# Fitting a nanobody to the helices of a VapC toxin

The surface this nanobody covers is mostly helical, with hydrophobic side chains lying beside positively charged ones and a loop along one edge. It belongs to a type II toxin-antitoxin system VapC family toxin from an unclassified Bifidobacterium. Every structure and binding outcome here comes from computation, not experiment.

Target sequence: MIILDTNVVSETFKEDPDSHVAQWLKKQQPSSLRLCSITVAELLYGLRLMPEGRKKRDLSILITRTLLKYNGRTLSFDAASANNYAAIASQRKRAGHNVSIFDTQIAGIAAANHCSIATRNTKDFEDSGLDIINPWEYEG

Starting nanobody: QVQLVETGGGLVQPGGSLRLSCTASGFPVRFNILTWYRQAPGKQRELVAVIYDDMDLTNYTDSVRGRFTISRDNTKNMVYLQMNSLKPEDTAVYYCNVVFINSWGQGTQVTVSS

Backbone model:
Amino acid sequence: MIILDTNVVSETFKEDPDSHVAQWLKKQQPSSLRLCSITVAELLYGLRLMPEGRKKRDLSILITRTLLKYNGRTLSFDAASANNYAAIASQRKRAGHNVSIFDTQIAGIAAANHCSIATRNTKDFEDSGLDIINPWEYEG
Amino acid sequence: QVQLVETGGGLVQPGGSLRLSCTASGFPVRFNILTWYRQAPGKQRELVAVIYDDMDLTNYTDSVRGRFTISRDNTKNMVYLQMNSLKPEDTAVYYCNVVFINSWGQGTQVTVSS
């Protein structure tokens, strides 16, 4: 099971997505992919901050279709995720990393659900103990 | 118990109008992302319209833009789809739905024919 980070999901909204990301997504079984509540919050918050206009309207339909596609496959930040958050955050801080709340919440969800994370920003999850996939580096 | 009940469908001539209603129970329509879908015979269910609760942000698929209007009444806990200038290709079963509440009603049949 693979959680798609916000940057992977946002790539699918582009008219001309990165070819490596598109190829990687095409190879995945749809049932193996997950969103998490942190990505949902980021997408919807970003949409609400956009100025009124055509771009906001077009993006609203793409986001809505995506959220409905992942209905039943969107993972929450629950108590088990919070326990894993604390372990991952402390380990990364001891290793000298900056600890981002949002990224560490995603990692906590992934750990609690035995998921890998697909993301462009693999360094944000360094020393988390999770399998991290960069779809932009996919070569077939 | 979450329920969505669609009403207001019927038979109408091309160029006519219908107003669909969706009565929601078990949750408030306020603070939810509300949608209408339709499914024509032999086709996949398609998103028709969406409305966000905290903005006058509505959106539509290109085939209905300018003809259909989604709205809500938070007091009555209802969602509406006003359909104008109806065409035969609008013939379908129409469903309301809510993002993150995976519950479907029976839908309401709209038939546009001369």

Numbering runs sequentially along each chain, without an antibody numbering scheme. At the start, the nanobody's CDR1 touches target L44, its CDR2 lies along the target from L47 to T64, and its CDR3 covers target V40, L67, L68 and N71. Each candidate makes replacements in the baseline, the best design so far, and is compared with it.

## N59D

With this CDR2 replacement, computed binding goes up, and the candidate becomes the baseline. The asparagine hydrogen-bonded to target S60 and the backbone of R57, and packed against R57 and I61. Aspartate keeps only I61 and sits near the like-charged target D58. Elsewhere, binder L57 gains target S60, and binder R65 is no longer close to target R57. Relief of that repulsion may help explain the gain.

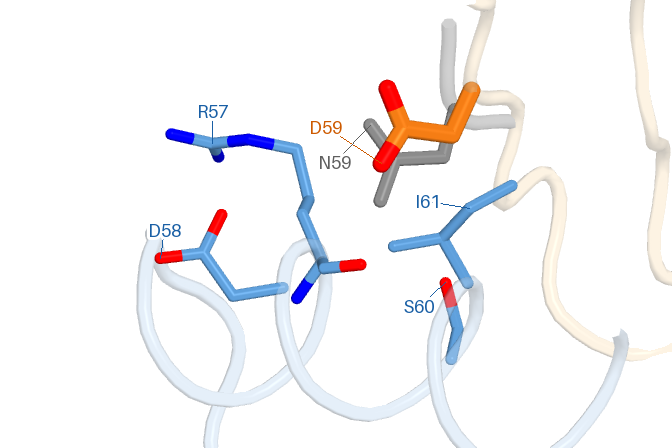
N59D near target R57, D58, S60 and I61, with the old side chain gray, the new one orange and target residues blue. Throughout, dashed lines are the polar contacts of just the one model drawn; a bond that most other predictions lack is treated as absent in the text.

## F100D

This candidate is a far poorer predicted binder. In CDR3, the phenylalanine rests against target V40, L44 and L67; with aspartate, no reliable pose emerges. A small charged group is probably ill suited to such a hydrophobic patch.

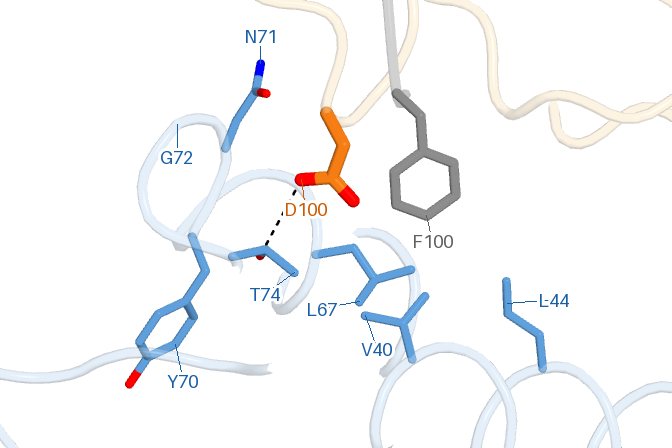
F100D with target V40, L44, L67 and N71.

## V50Y + D54G + F100Y + N102D

Computed binding goes down. Binder Y50 adds packing and a backbone hydrogen bond with target I61, but G54 gives up the salt bridge to target R48. Y100 trades target L44 for T74, and D102 loses a faint contact with target N71. The missing salt bridge is a plausible cost, though no replacement can be singled out.

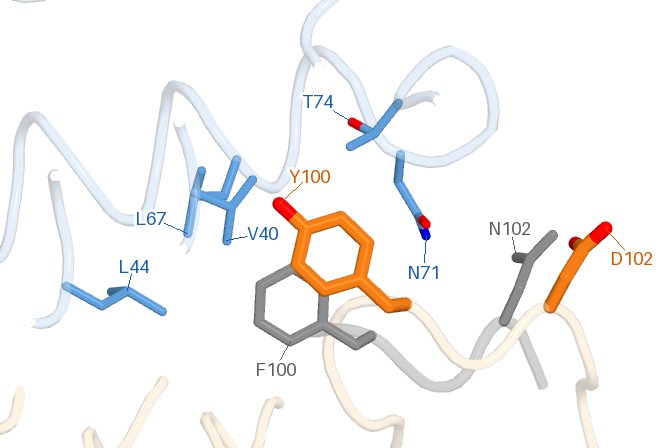
F100Y and N102D with target V40, L44, L67, N71 and T74.

## F100G

Glycine makes a poorer predicted binder. Its backbone hydrogen-bonds to target N71, but the ring's packing against V40, L44 and L67 is gone. The drop is smaller than with aspartate, suggesting that leaving this patch uncovered costs less than putting a negative charge on it.

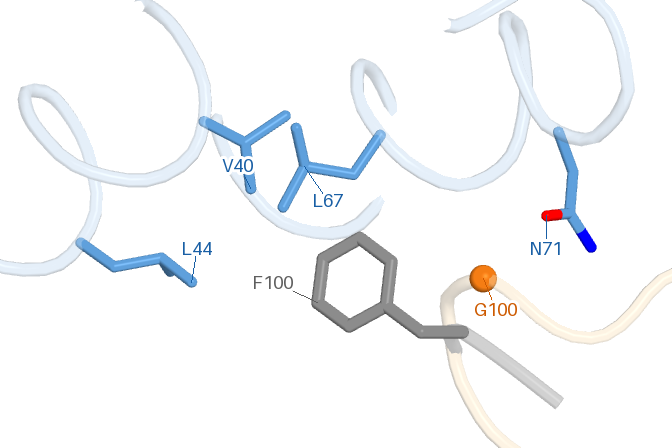
F100G with target V40, L44, L67 and N71.

## T35S + F100W

Computed binding goes down sharply, and the complex cannot be modelled with confidence. In CDR1, T35 only grazed target T64, whereas F100 covered the hydrophobic patch. Tryptophan may be too bulky there, but the serine could also contribute.

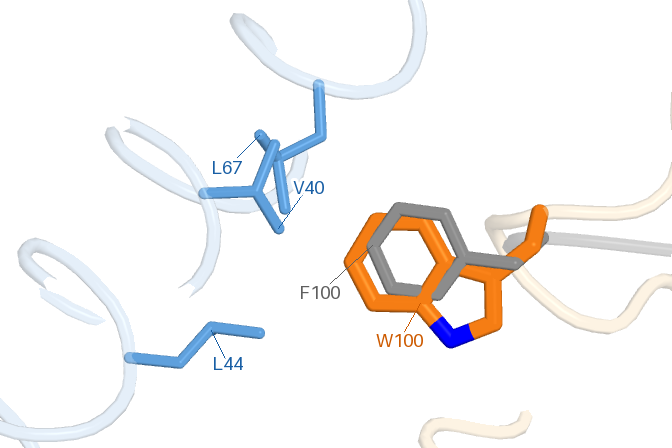
F100W with target V40, L44 and L67.

## D59Y + F100M

The pair gives a poorer predicted binder. Y59 keeps target I61 and hydrogen-bonds to target R65, while M100 keeps target V40 and L67 and exchanges L44 for T74. Binder L57 also leaves target S60. These contacts do not clearly explain the decline, though a flexible methionine may fit less snugly than a ring.

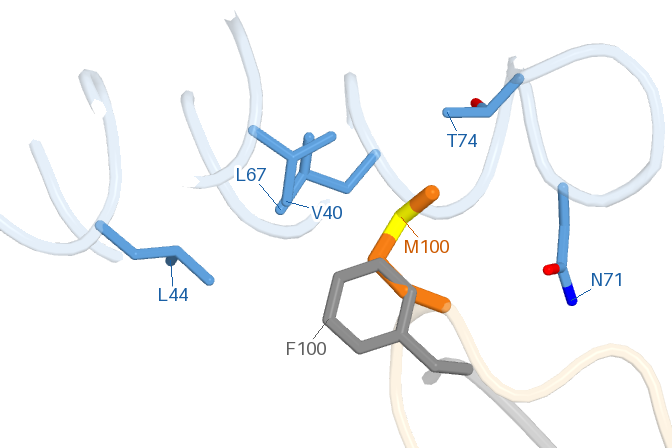
F100M with target V40, L44, L67, N71 and T74.

## I33L + D59V + V99I + F100L

Here too, computed binding goes down. Binder L33 loses target L44, I99 keeps L67 but not L68, and L100 retains only V40. V59 still touches target I61, while binder L57 lets go of target R57 and S60. All the new side chains are hydrophobic, yet packing thins, so shape seems to matter as well as chemistry.

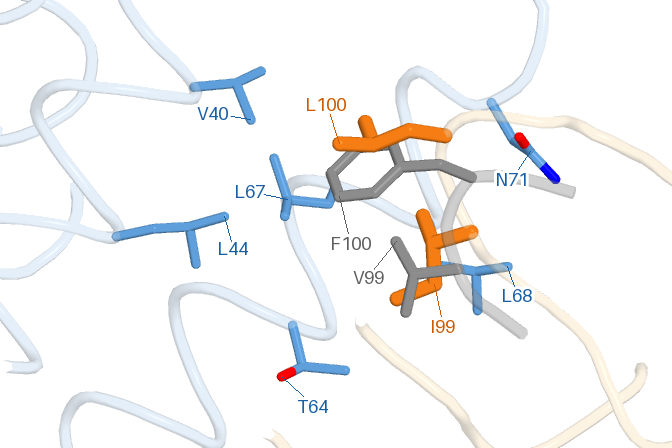
F100L and V99I with target V40, L44, T64, L67, L68 and N71.

## Y52I + D53G + M55I + V99L

The result is a far better predicted binder, and all four replacements enter the baseline. Binder Y52 packed against target L47 and S60 and hydrogen-bonded to T64 and the S60 backbone; isoleucine only brushes L47, R48 and T64. I55 touches target R48 more lightly than methionine did, and position 53 has no steady contact before or after.

The gains lie elsewhere. Binder L99 adds target N71 to L67 and L68, F100 gains target T74 and a backbone hydrogen bond to N71, and D59 forms a salt bridge with target R65. A smaller residue at 52 may let the nanobody settle more favorably, but the credit belongs to the group.

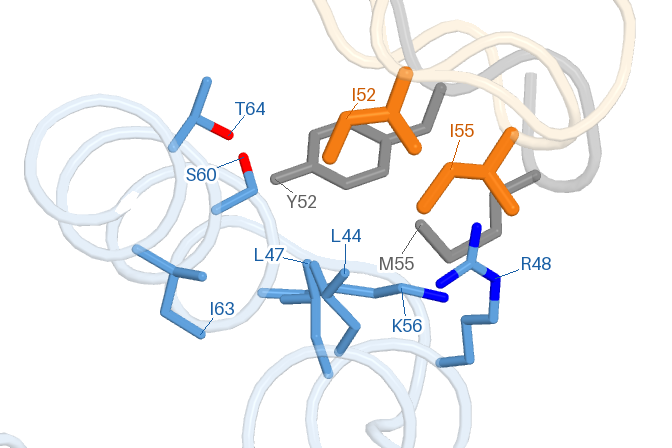
Y52I and M55I with target L47, R48, K56, S60 and T64.

## L99E + F100Y

Computed binding goes down with these CDR3 replacements. Glutamate hydrogen-bonds to target N71 and keeps L68, but loses L67. Tyrosine holds only target V40, dropping L67, T74 and the backbone bond to N71. Added polarity appears to be a poor trade for covering target L67.

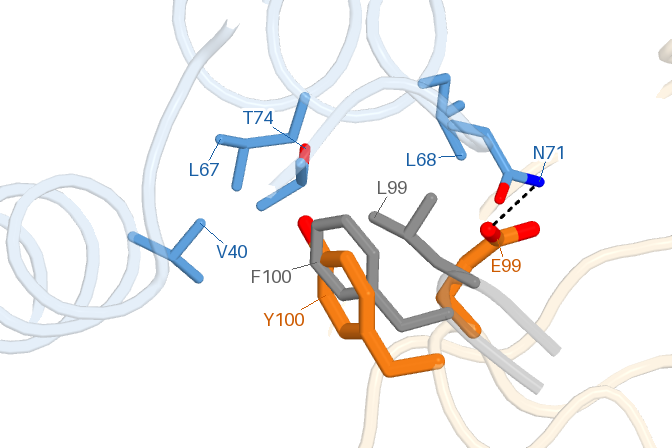
F100Y and L99E with target V40, L67, L68, N71 and T74.

## I33V + T35D + I52L + L57P

This combination is a much poorer predicted binder. Binder L52 gains packing against target L44 and S60, but V33 loses L44, P57 loses K56, and the F100 backbone bond to target N71 disappears. D35, like the threonine before it, just grazes target L68. A charge beside that leucine, or proline's constraint on CDR2, could add to the cost.

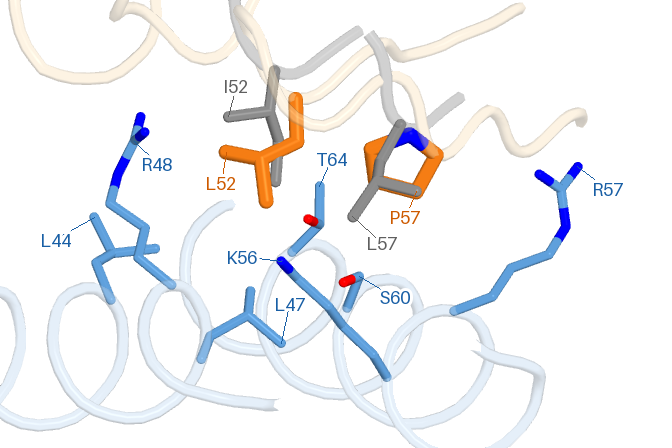
I52L and L57P with target L44, L47, R48, K56, R57, S60 and T64.

## D59A + L99R

Computed binding goes down steeply. Alanine packs against target R57 and I61 but cannot form the salt bridge to target R65. Arginine keeps target L67 and L68 and hydrogen-bonds to N71. The pose shifts, with the binder's framework gaining contacts while F100 loses target T74 and its bond to N71. Both replacements make the binder more positive, which may be unwelcome on this arginine-rich surface.

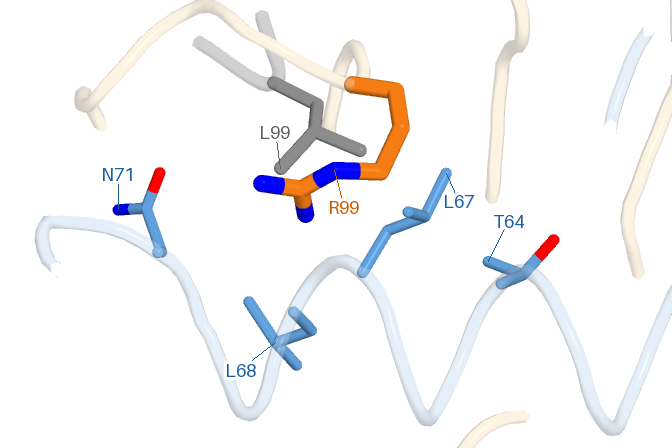
L99R with target T64, L67, L68 and N71.

## D54E + F100L

These replacements yield a poorer predicted binder. E54 preserves the salt bridge to target R48. L100 keeps target V40, T74 and the backbone bond to N71 but misses L67, and binder I33 moves from target L44 to T64. Thinner hydrophobic coverage is a likely cause, although the glutamate's effect is not separated out.

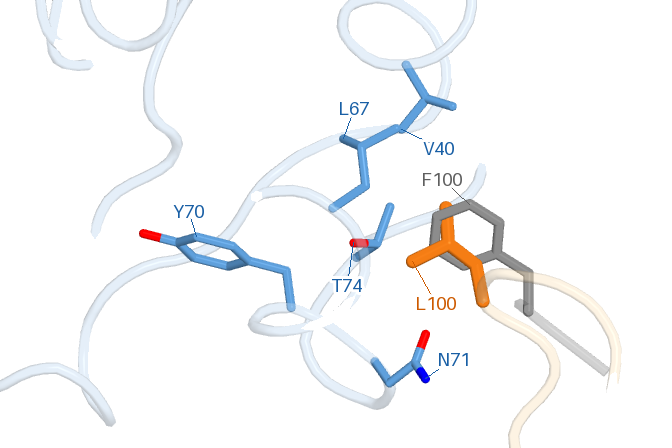
F100L with target V40, L67, Y70, N71 and T74.

## D56G + L57I

Computed binding goes up, and both CDR2 replacements join the baseline. Binder position 56 has no steady target contact as either aspartate or glycine. Isoleucine keeps the leucine's packing against target K56 and S60 and adds R57. Its branched shape may fit the helix better, or glycine may ease the loop into place.

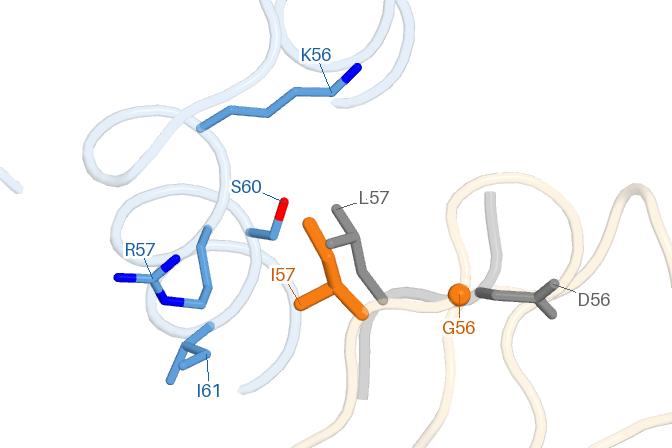
L57I and D56G with target K56, R57, S60 and I61.

## L99T

Threonine makes a poorer predicted binder. Leucine spanned target L67, L68 and N71, whereas the shorter, more polar side chain reaches only L68. Binder T35 picks up target L68, and I57 loses target K56. As a lone replacement, this supports the value of a longer hydrophobic side chain at 99.

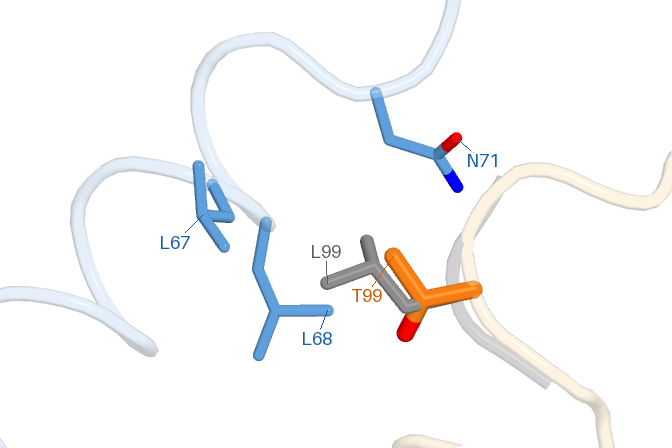
L99T with target L67, L68 and N71.

## T35S + I57Q + D59R + L99D

Computed binding goes down drastically, leaving no trustworthy pose. T35 had only a light contact with target L68, but I57 and L99 supplied packing that polar residues may not match. Arginine also reverses the charge that paired with target R65. Any of these replacements could contribute.

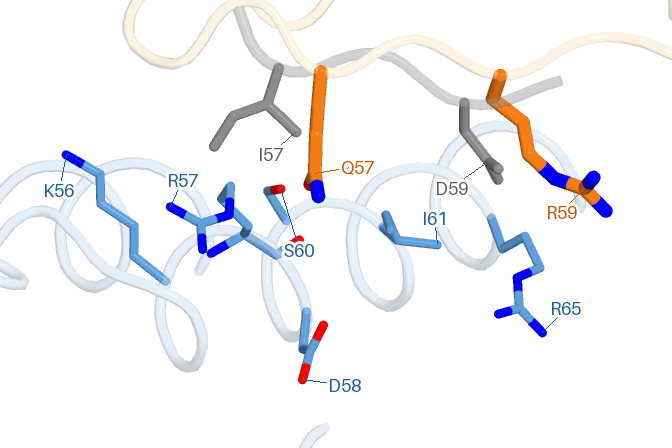
I57Q and D59R with target K56, R57, D58, S60, I61 and R65.

## What this target wants

The best design carries Y52I + D53G + M55I + D56G + L57I + N59D + V99L. It is a far better predicted binder than the start, with a confidently modelled interface.

Final nanobody: QVQLVETGGGLVQPGGSLRLSCTASGFPVRFNILTWYRQAPGKQRELVAVIIGDIGITDYTDSVRGRFTISRDNTKNMVYLQMNSLKPEDTAVYYCNVLFINSWGQGTQVTVSS

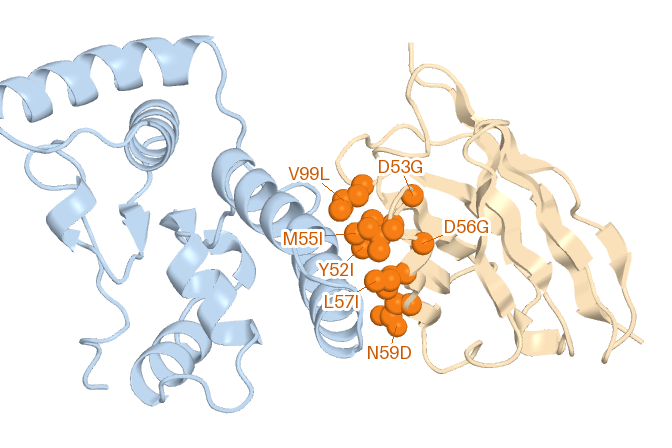
The final complex, with the target pale blue, the binder pale orange and side chains that differ from the start as orange spheres.

The predictions favor hydrophobic coverage from CDR3: phenylalanine at binder 100 over target V40, L67 and T74, and leucine at 99 across L67, L68 and N71. These positions have the clearest support, because single replacements at each lower computed binding. Binder N102 adds a hydrogen bond to target N71.

In CDR1 and CDR2, the favored design uses isoleucines: binder I33 against target L44 and T64, I52 against T64, I55 against L47 and K56, and I57 against K56, R57 and S60. Binder L47 and V50 cover target L68, while aspartates at binder 54 and 59 pair with target R48 and R65. Most of these choices, like the glycines at 53 and 56, were never tested alone.

The predictions argue against replacing binder F100, shortening or charging position 99, and removing the acids that face the target's arginines. They also give little reason to trade close hydrophobic packing for an extra hydrogen bond.